Designing a minibinder against chloramphenicol acetyltransferase

The starting design is a small helical protein that lays its first and third helices across strands and loops of the target, a bacterial chloramphenicol acetyltransferase.

Target sequence: MRSWRFARVGQDVTIYPTARIVAPERLELGDAVIIDDFVFLAAGRRTVIGSFVHLAAFTSIAGGGECVIEDFAGLSGGVRIYTGNEDYHGGSLTNPTVPPPWRLPARSFVHIGRHVLIGANAVVLPGVTLGEGAVVGAGSVVKTSCAPWGIYAGAPARRVGERPRARILALERDLRAALYDRDGRYIPAARRARPAPCPAGAGPRTAARSRAP

Starting binder: MTEEEKIKKERLKQFLNFVEAMELTEEEEKGLYEALKAKGLDPEKYLFSSMWPLNRATDEWYTENVLAKRE

Predicted structure:
């Protein structure tokens, strides 16, 4: 059977046909998520993706651990998120062709905060937290965590600046006022094309089916 | 060590790494931990269901008490 059952999935989620999702029953997706072609997403122990998140083409999440990607995060093309690693220091044999007890990988956690931007081909190593609004430059290797609203670049990544936050946070506030109802529920695009429904049973609108670029 | 104890140790290590990235003064670090404990989010006692509330509270504290004061 080829049906995919996510642990949770919101509305206006677009997953392009060549994306590969492993263990979808351990993946949660919010609203307005775009997962491009050629993304490889292994949910591992658990993966939670919020709303308004974009995983651009060739990005991967792997390593068998846990990942959280909060609202408004954008991962550019070819980003590598690793939530676990092999023993680099000679404590076991390595790679998934070797069964226990001869392979002893570490499983960890990666947390990508709200509004984080990760540049193309950056690598995020296990155990890293990217604080809200942090920016990772293209091609960077992030070995240690990043402070909120910091700009980081290099291999290994180092802080190179600070990202202004005021306009971003104001625009988010405006967006939430426009795209969420009074109960905090996301208003899908199909429902925003109409006035508020009449209590006597406004019908569903015909929704656009294609999200291909 | 139990699986739960391994996860707790790893999550504490990850949180400390995140705090280190903020380059807090000793006074700021003390203030952070007092604020988290007041919210029931003591990193050494926090249960492992999710790092999300701890990290979000820490983001907010840093923004309000470090970044805003530098402006």
């Amino acid at each position: 059977m080829r049906s995919w059952r996510f642990a949770r999935v919101g509305q206006d989620v677009t997953i392009y046909p060549t994306a590969r999702i492993v263990a979808p029953e351990r993946l949660e997706l919010g609203d307005a998520v775009i997962i491009d072609d050629f993304v490889f997403l292994a949910a591992g122990r658990r993966t939670v993706i919020g709303s308004f998140v974009h995983l651009a083409a060739f990005t991967s999440i792997a390593g068998g651990g846990e990942c959280v990607i909060e609202d408004f995060a954008g991962l550019s093309g070819g980003v590598r998120i690793y939530t676990g690693n092999e023993d680099y220091h000679g404590g076991s044999l390595t790679n998934p062709t070797v069964p226990p007890p001869w392979r002893l990988p570490a499983r960890s956690f990666v947390h990508i905060g709200r509004h984080v931007l990760i540049g193309a081909n950056a690598v995020v190593l296990p155990g890293v937290t990217l604080g809200e609004g942090a920016v990772v430059g293209a091609g960077s290797v992030v070995k240690t965590s990043c402070a909120p609203w910091g700009i980081y670049a290099g291999a290994p990544a180092r802080r190179v600046g600070e990202r202004p936050r005021a306009r971003i946070l104001a625009l988010e506030r405006d967006l939430r006022a426009a795209l969420y109802d009074r109960d905090g529920r996301y208003i899908p695009a199909a429902r925003r094309a109409r006035p508020a429904p009449c209590p006597a049973g406004a019908g569903p609108r015909t929704a656009a089916r294609s999200r291909a670029p | 060590m139990t699986e739960e104890e391994k996860i707790k140790k790893e999550r504490l290590k990850q949180f400390l790494n995140f705090v280190e990235a903020m380059e807090l003064t000793e006074e700021e670090e003390k203030g952070l931990y007092e604020a988290l404990k007041a919210k029931g989010l003591d990193p050494e006692k926090y249960l492992f269901s999710s790092m999300w509330p701890l990290n979000r509270a820490t983001d907010e504290w840093y923004t309000e008490n470090v970044l805003a004061k530098r402006e």

The binder's first helix sets Q14 against target F109 and F18 near target P148, while its third runs past target E70 and E132 toward W149. All structures and outcomes here are computed predictions, not laboratory measurements. Each mutant is compared with the reference, the best design so far. Residues belong to the binder unless marked as the target's.

1. What does D59S do, where the third helix's aspartate lies near target E70 and E132, touches P148 and hydrogen-bonds to the E132 backbone? It is predicted to strengthen binding and becomes the reference. Serine keeps the backbone bond, while N55 and T63 gain hydrogen bonds to target T129 and E132 respectively. Removing a negative charge from acidic surroundings probably relieves repulsion.

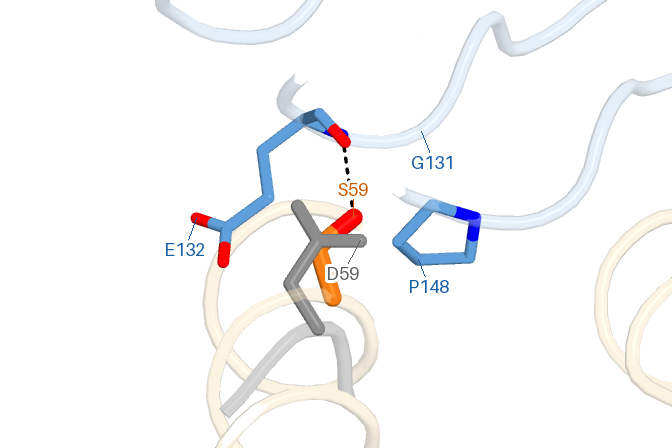
D59S beside target E132 and P148, with the old side chain gray, the new one orange and target residues blue. Dashes in these pictures mark polar contacts in a single prediction; the discussion ignores those that don't recur across predictions.

2. How does Q14R/S49P/W52R fare, given that Q14 contacts target S108, F109 and G127, loop residue S49 has no lasting contact, and W52 rests on target V68 and E70? Predicted binding weakens sharply. The mutant has no reliable placement, so contacts cannot identify the cause.

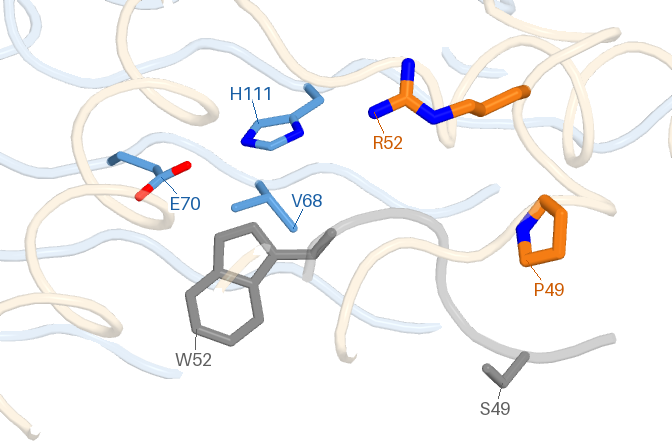
W52R and S49P overlaid on the earlier pose, with target V68, E70 and H111.

3. What about Q14M/S50Q/T63E, which replaces Q14 by target F109, S50 grazing target R46 and E66, and T63 hydrogen-bonded to target E132 and W149? It is predicted to weaken binding. M14 spreads over more of the target, but E63 brings a negative charge near target E132, and S59 loses its backbone bond. Repulsion may contribute, though no mutation is tested alone.

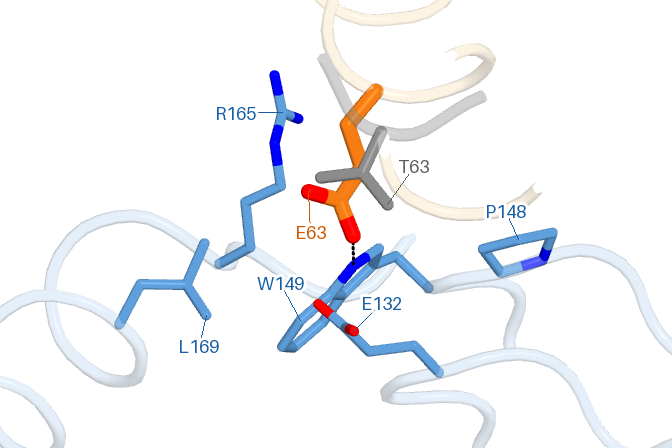
T63E with target E132, W149 and R165.

4. What follows from W52V/L67I/A68L, along the third helix, where W52 covers target V68 and E70, L67 meets target W149 and R165, and A68 brushes R165? The prediction is much weaker binding, with no dependable pose. Valine and isoleucine branch close to the backbone and suit helices poorly, which is one possible reason.

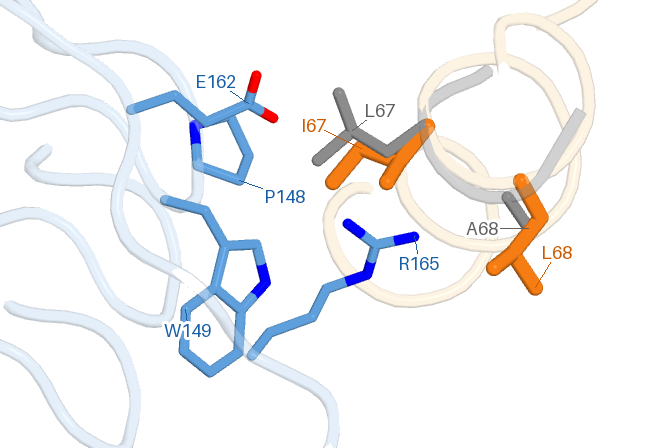
L67I and A68L overlaid on the earlier pose, with target W149 and R165.

5. What does W52R do alone, replacing the ring that lies on target V68 and E70? Predicted binding is essentially unchanged, and the reference stays. Arginine still leans on target V68 and forms a salt bridge with E70, perhaps making up for the lost ring.

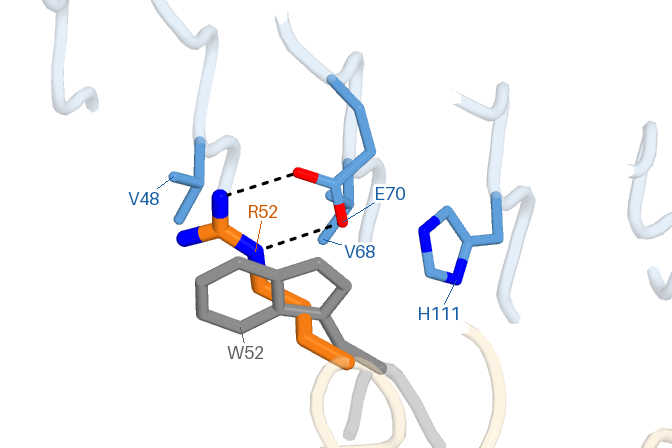
W52R with target V68, E70 and H111.

6. How does Y62L affect a third-helix position that sits against target P148? It is predicted to weaken binding greatly, and no convincing pose emerges. Aromatic rings stack well on proline, and leucine may be unable to supply that flat surface.

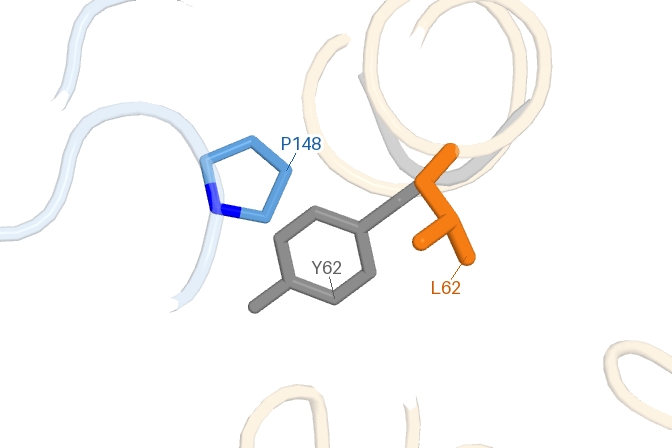
Y62L beside target P148.

7. What happens with A21D, where a small first-helix side chain nestles against target C146 and A147? Binding is predicted to weaken. D21 instead hydrogen-bonds to target Y152 and, through its backbone, to R159. These bonds apparently do not repay the lost packing and the cost of stripping water from a charge.

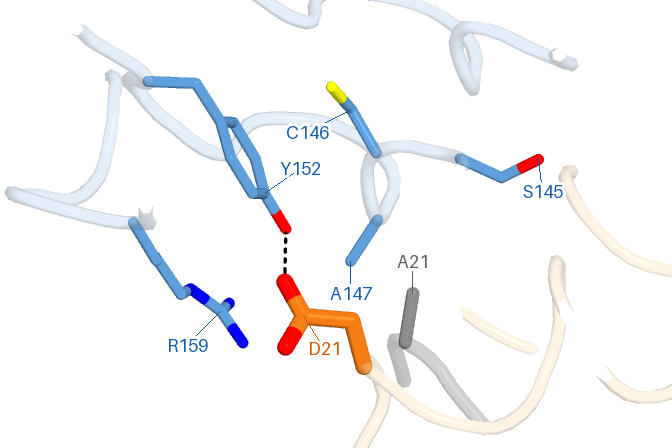
A21D with target C146, A147, Y152 and R159.

8. How does F18T/L67R/E71D fare, with F18 covering target T129, G131, S145 and P148, L67 on target W149 and R165, and E71 salt-bridged to R165? Predicted binding falls steeply. T18 loses target G131 and P148, and the shorter D71 hardly reaches R165, although R67 hydrogen-bonds to the target backbone. Either loss could matter.

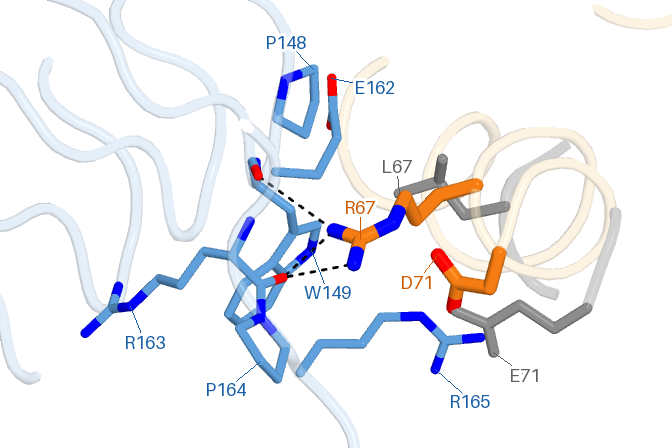
L67R and E71D with target W149, R163 and R165.

9. What does S59L do to the spot where serine hydrogen-bonds to the backbone of target E132? This mutant is predicted to bind far more weakly and has no trustworthy pose. Leucine's side chain cannot make that bond and may be too bulky. With aspartate also behind serine, the position seems to prefer something small, polar and uncharged.

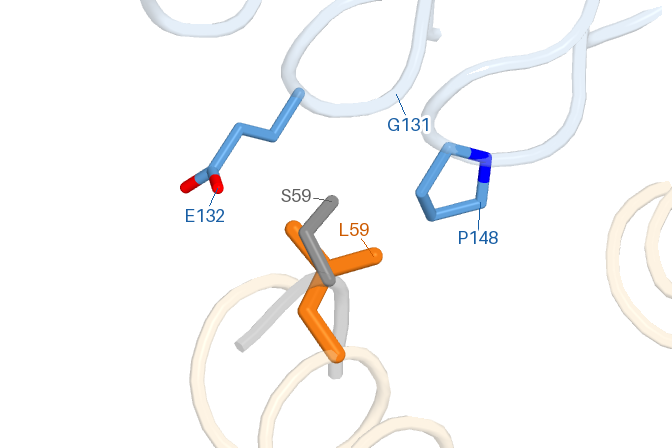
S59L with target G131, E132 and P148.

10. What is the effect of F18T alone, replacing the ring that spans target T129, G131, S145 and P148? It is predicted to weaken binding severely. Threonine hydrogen-bonds to target T129 but leaves the rest of the patch, so lost coverage is the likely cause. This mutation could by itself account for mutant 8.

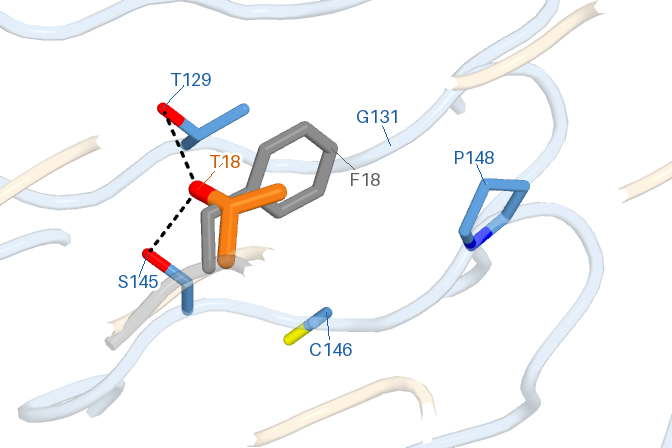
F18T with target T129, G131, S145 and P148.

11. And F18I, which puts a branched hydrocarbon on the patch phenylalanine covers? Predicted binding is again much weaker. Isoleucine touches target T129 and S145 but misses G131 and P148. Being hydrophobic is apparently not enough without the ring's reach and flat shape.

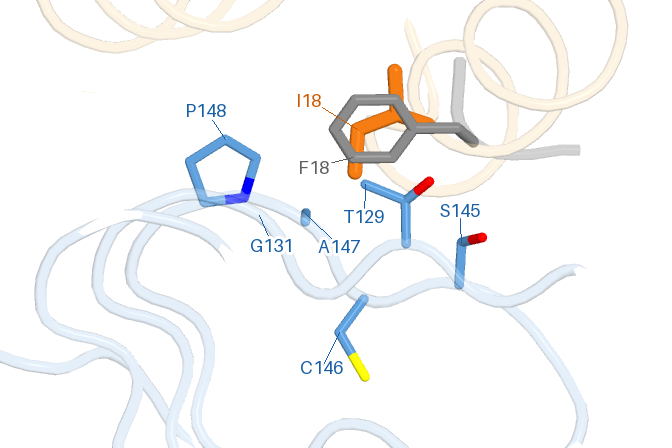
F18I with target T129, G131, S145 and P148.

12. What comes of F18E/W52S/R56E, which replaces that same ring, W52 on target V68 and E70, and R56 salt-bridged to E70? It is predicted to weaken binding greatly, and the binder shifts. E18 retains only target T129, S52 hydrogen-bonds to target E70, and E56 pairs with target R114. The new polar contacts probably cannot replace the lost packing, though the three effects are entangled.

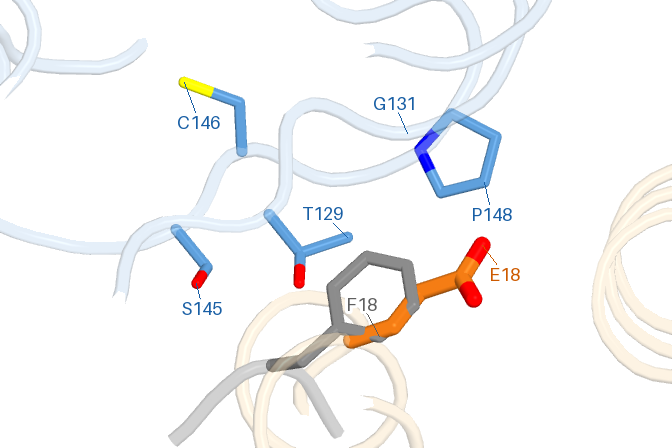
F18E with target T129, G131, S145 and P148.

13. How does Q14S/Y62Q/T63S fare, when Q14 lies by target S108 and F109, Y62 on target P148, and T63 between target E132 and W149? The model predicts far weaker binding and cannot place the binder with certainty. Losing the ring at 62 fits mutant 6, but the two serines may also contribute.

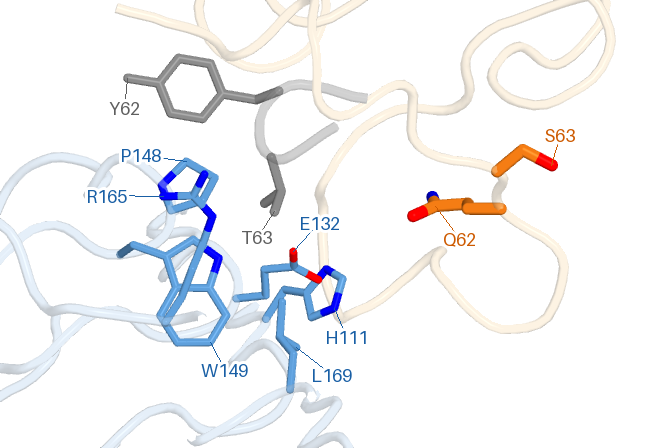
T63S and Y62Q overlaid on the earlier pose, with target E132, P148 and W149.

14. What about N17D/W52R/N55L, where N17 skims target S145, W52 lies on target V68 and E70, and N55 touches target H111 and hydrogen-bonds to T129? It is predicted to strengthen binding, and all three mutations enter the reference. L55 packs against target F109, H111 and T129, R52 pairs with target E70, and D17 stays peripheral. Q14 trades its bond to target S108 for bonds to T129 and the F109 and G127 backbones. Since W52R alone was neutral, leucine's packing is a plausible but unproven explanation.

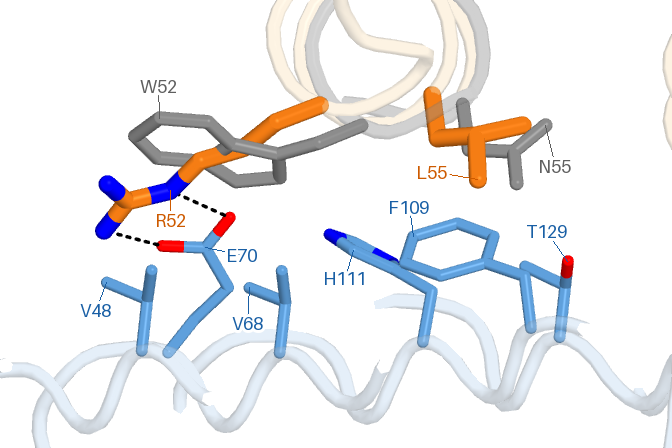
N55L and W52R with target V68, E70, F109, H111 and T129.

15. What does Q14R/D17E/S49P do, with Q14 bonded to target F109, G127 and T129, D17 at the edge of target S145, and S49 making no regular contact? Predicted binding drops heavily, leaving no credible pose. Mutant 2 also carried Q14R and S49P, so either could be responsible.

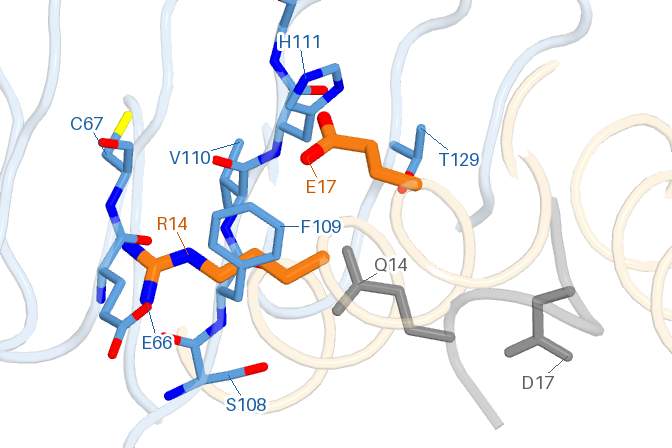
Q14R and D17E overlaid on the earlier pose, with target S108, F109 and T129.

16. What does Q14R/D17E/L47D do, changing those same first-helix residues along with L47, a loop residue that makes no sustained target contact? It is predicted to strengthen binding and becomes the reference. R14 rests on target F109 and G127, E17 only grazes target S145, and D47 stays clear, so the contacts do not explain the gain. The comparison does cast suspicion on S49P in mutants 2 and 15, as proline may distort the binder's loop.

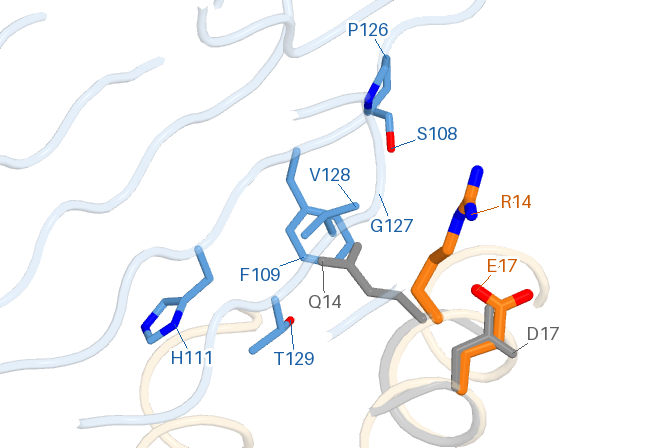
Q14R and D17E with target F109, G127 and T129.

17. What happens with R14E, which reverses the charge lying against target F109 and G127? Binding is predicted to weaken greatly, so R14 stays. Glutamate keeps that packing and hydrogen-bonds to target S108, but S59 loses its bond to the target E132 backbone. Since neutral glutamine also served here, a negative charge may be unwelcome, although no direct repulsion appears.

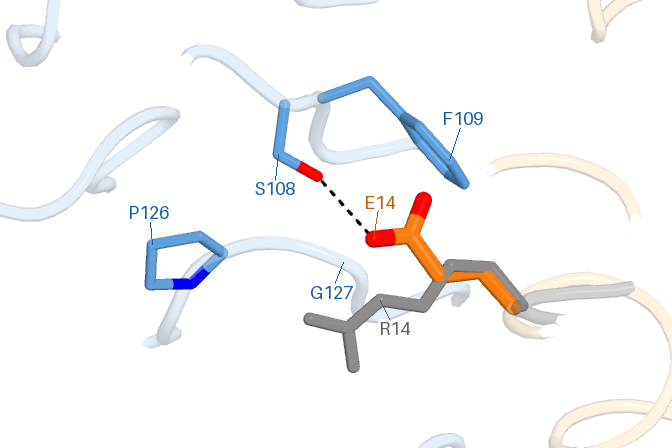
R14E with target S108, F109 and G127.

The best design is mutant 16, which carries Q14R/N17E/L47D/W52R/N55L/D59S relative to the start. It has a confidently modelled interface and is predicted to bind far more strongly than the starting design.

Final binder: MTEEEKIKKERLKRFLEFVEAMELTEEEEKGLYEALKAKGLDPEKYDFSSMRPLLRATSEWYTENVLAKRE

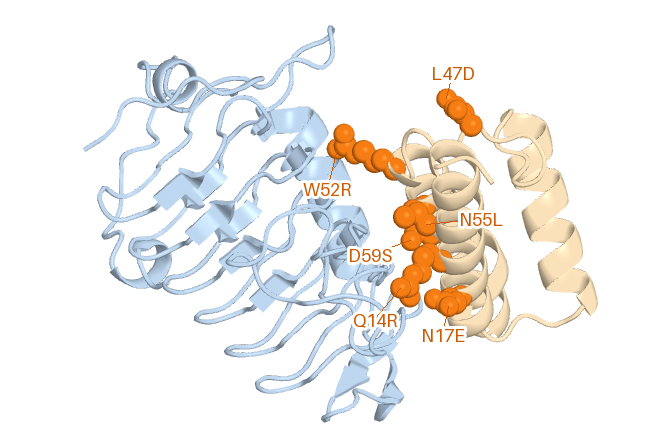
The final complex, with the target pale blue, the binder pale orange and side chains that differ from the start as orange spheres.

The predictions favor aromatic rings at binder positions 18 and 62, both meeting target P148, with F18 also spanning target T129, G131 and S145. They favor a small, uncharged hydrogen-bonding residue at 59 against the target E132 backbone, and alanine over aspartate at 21. Target E70 is met by R56 and by position 52, where arginine and tryptophan do about equally well. Leucine at 55 and arginine at 14, around target F109, belong to the best design, though each arrived with other mutations. That design also retains T63 and L67 on target W149, and salt bridges from R11 to target E66 and from E71 to target R165.

The predictions argue against removing either ring, placing leucine at 59, or putting acidic residues at 14, 21 and 59. Less certainly, they disfavor glutamate at 63 and proline at 49. A new hydrogen bond seldom appears to compensate for lost packing on this surface.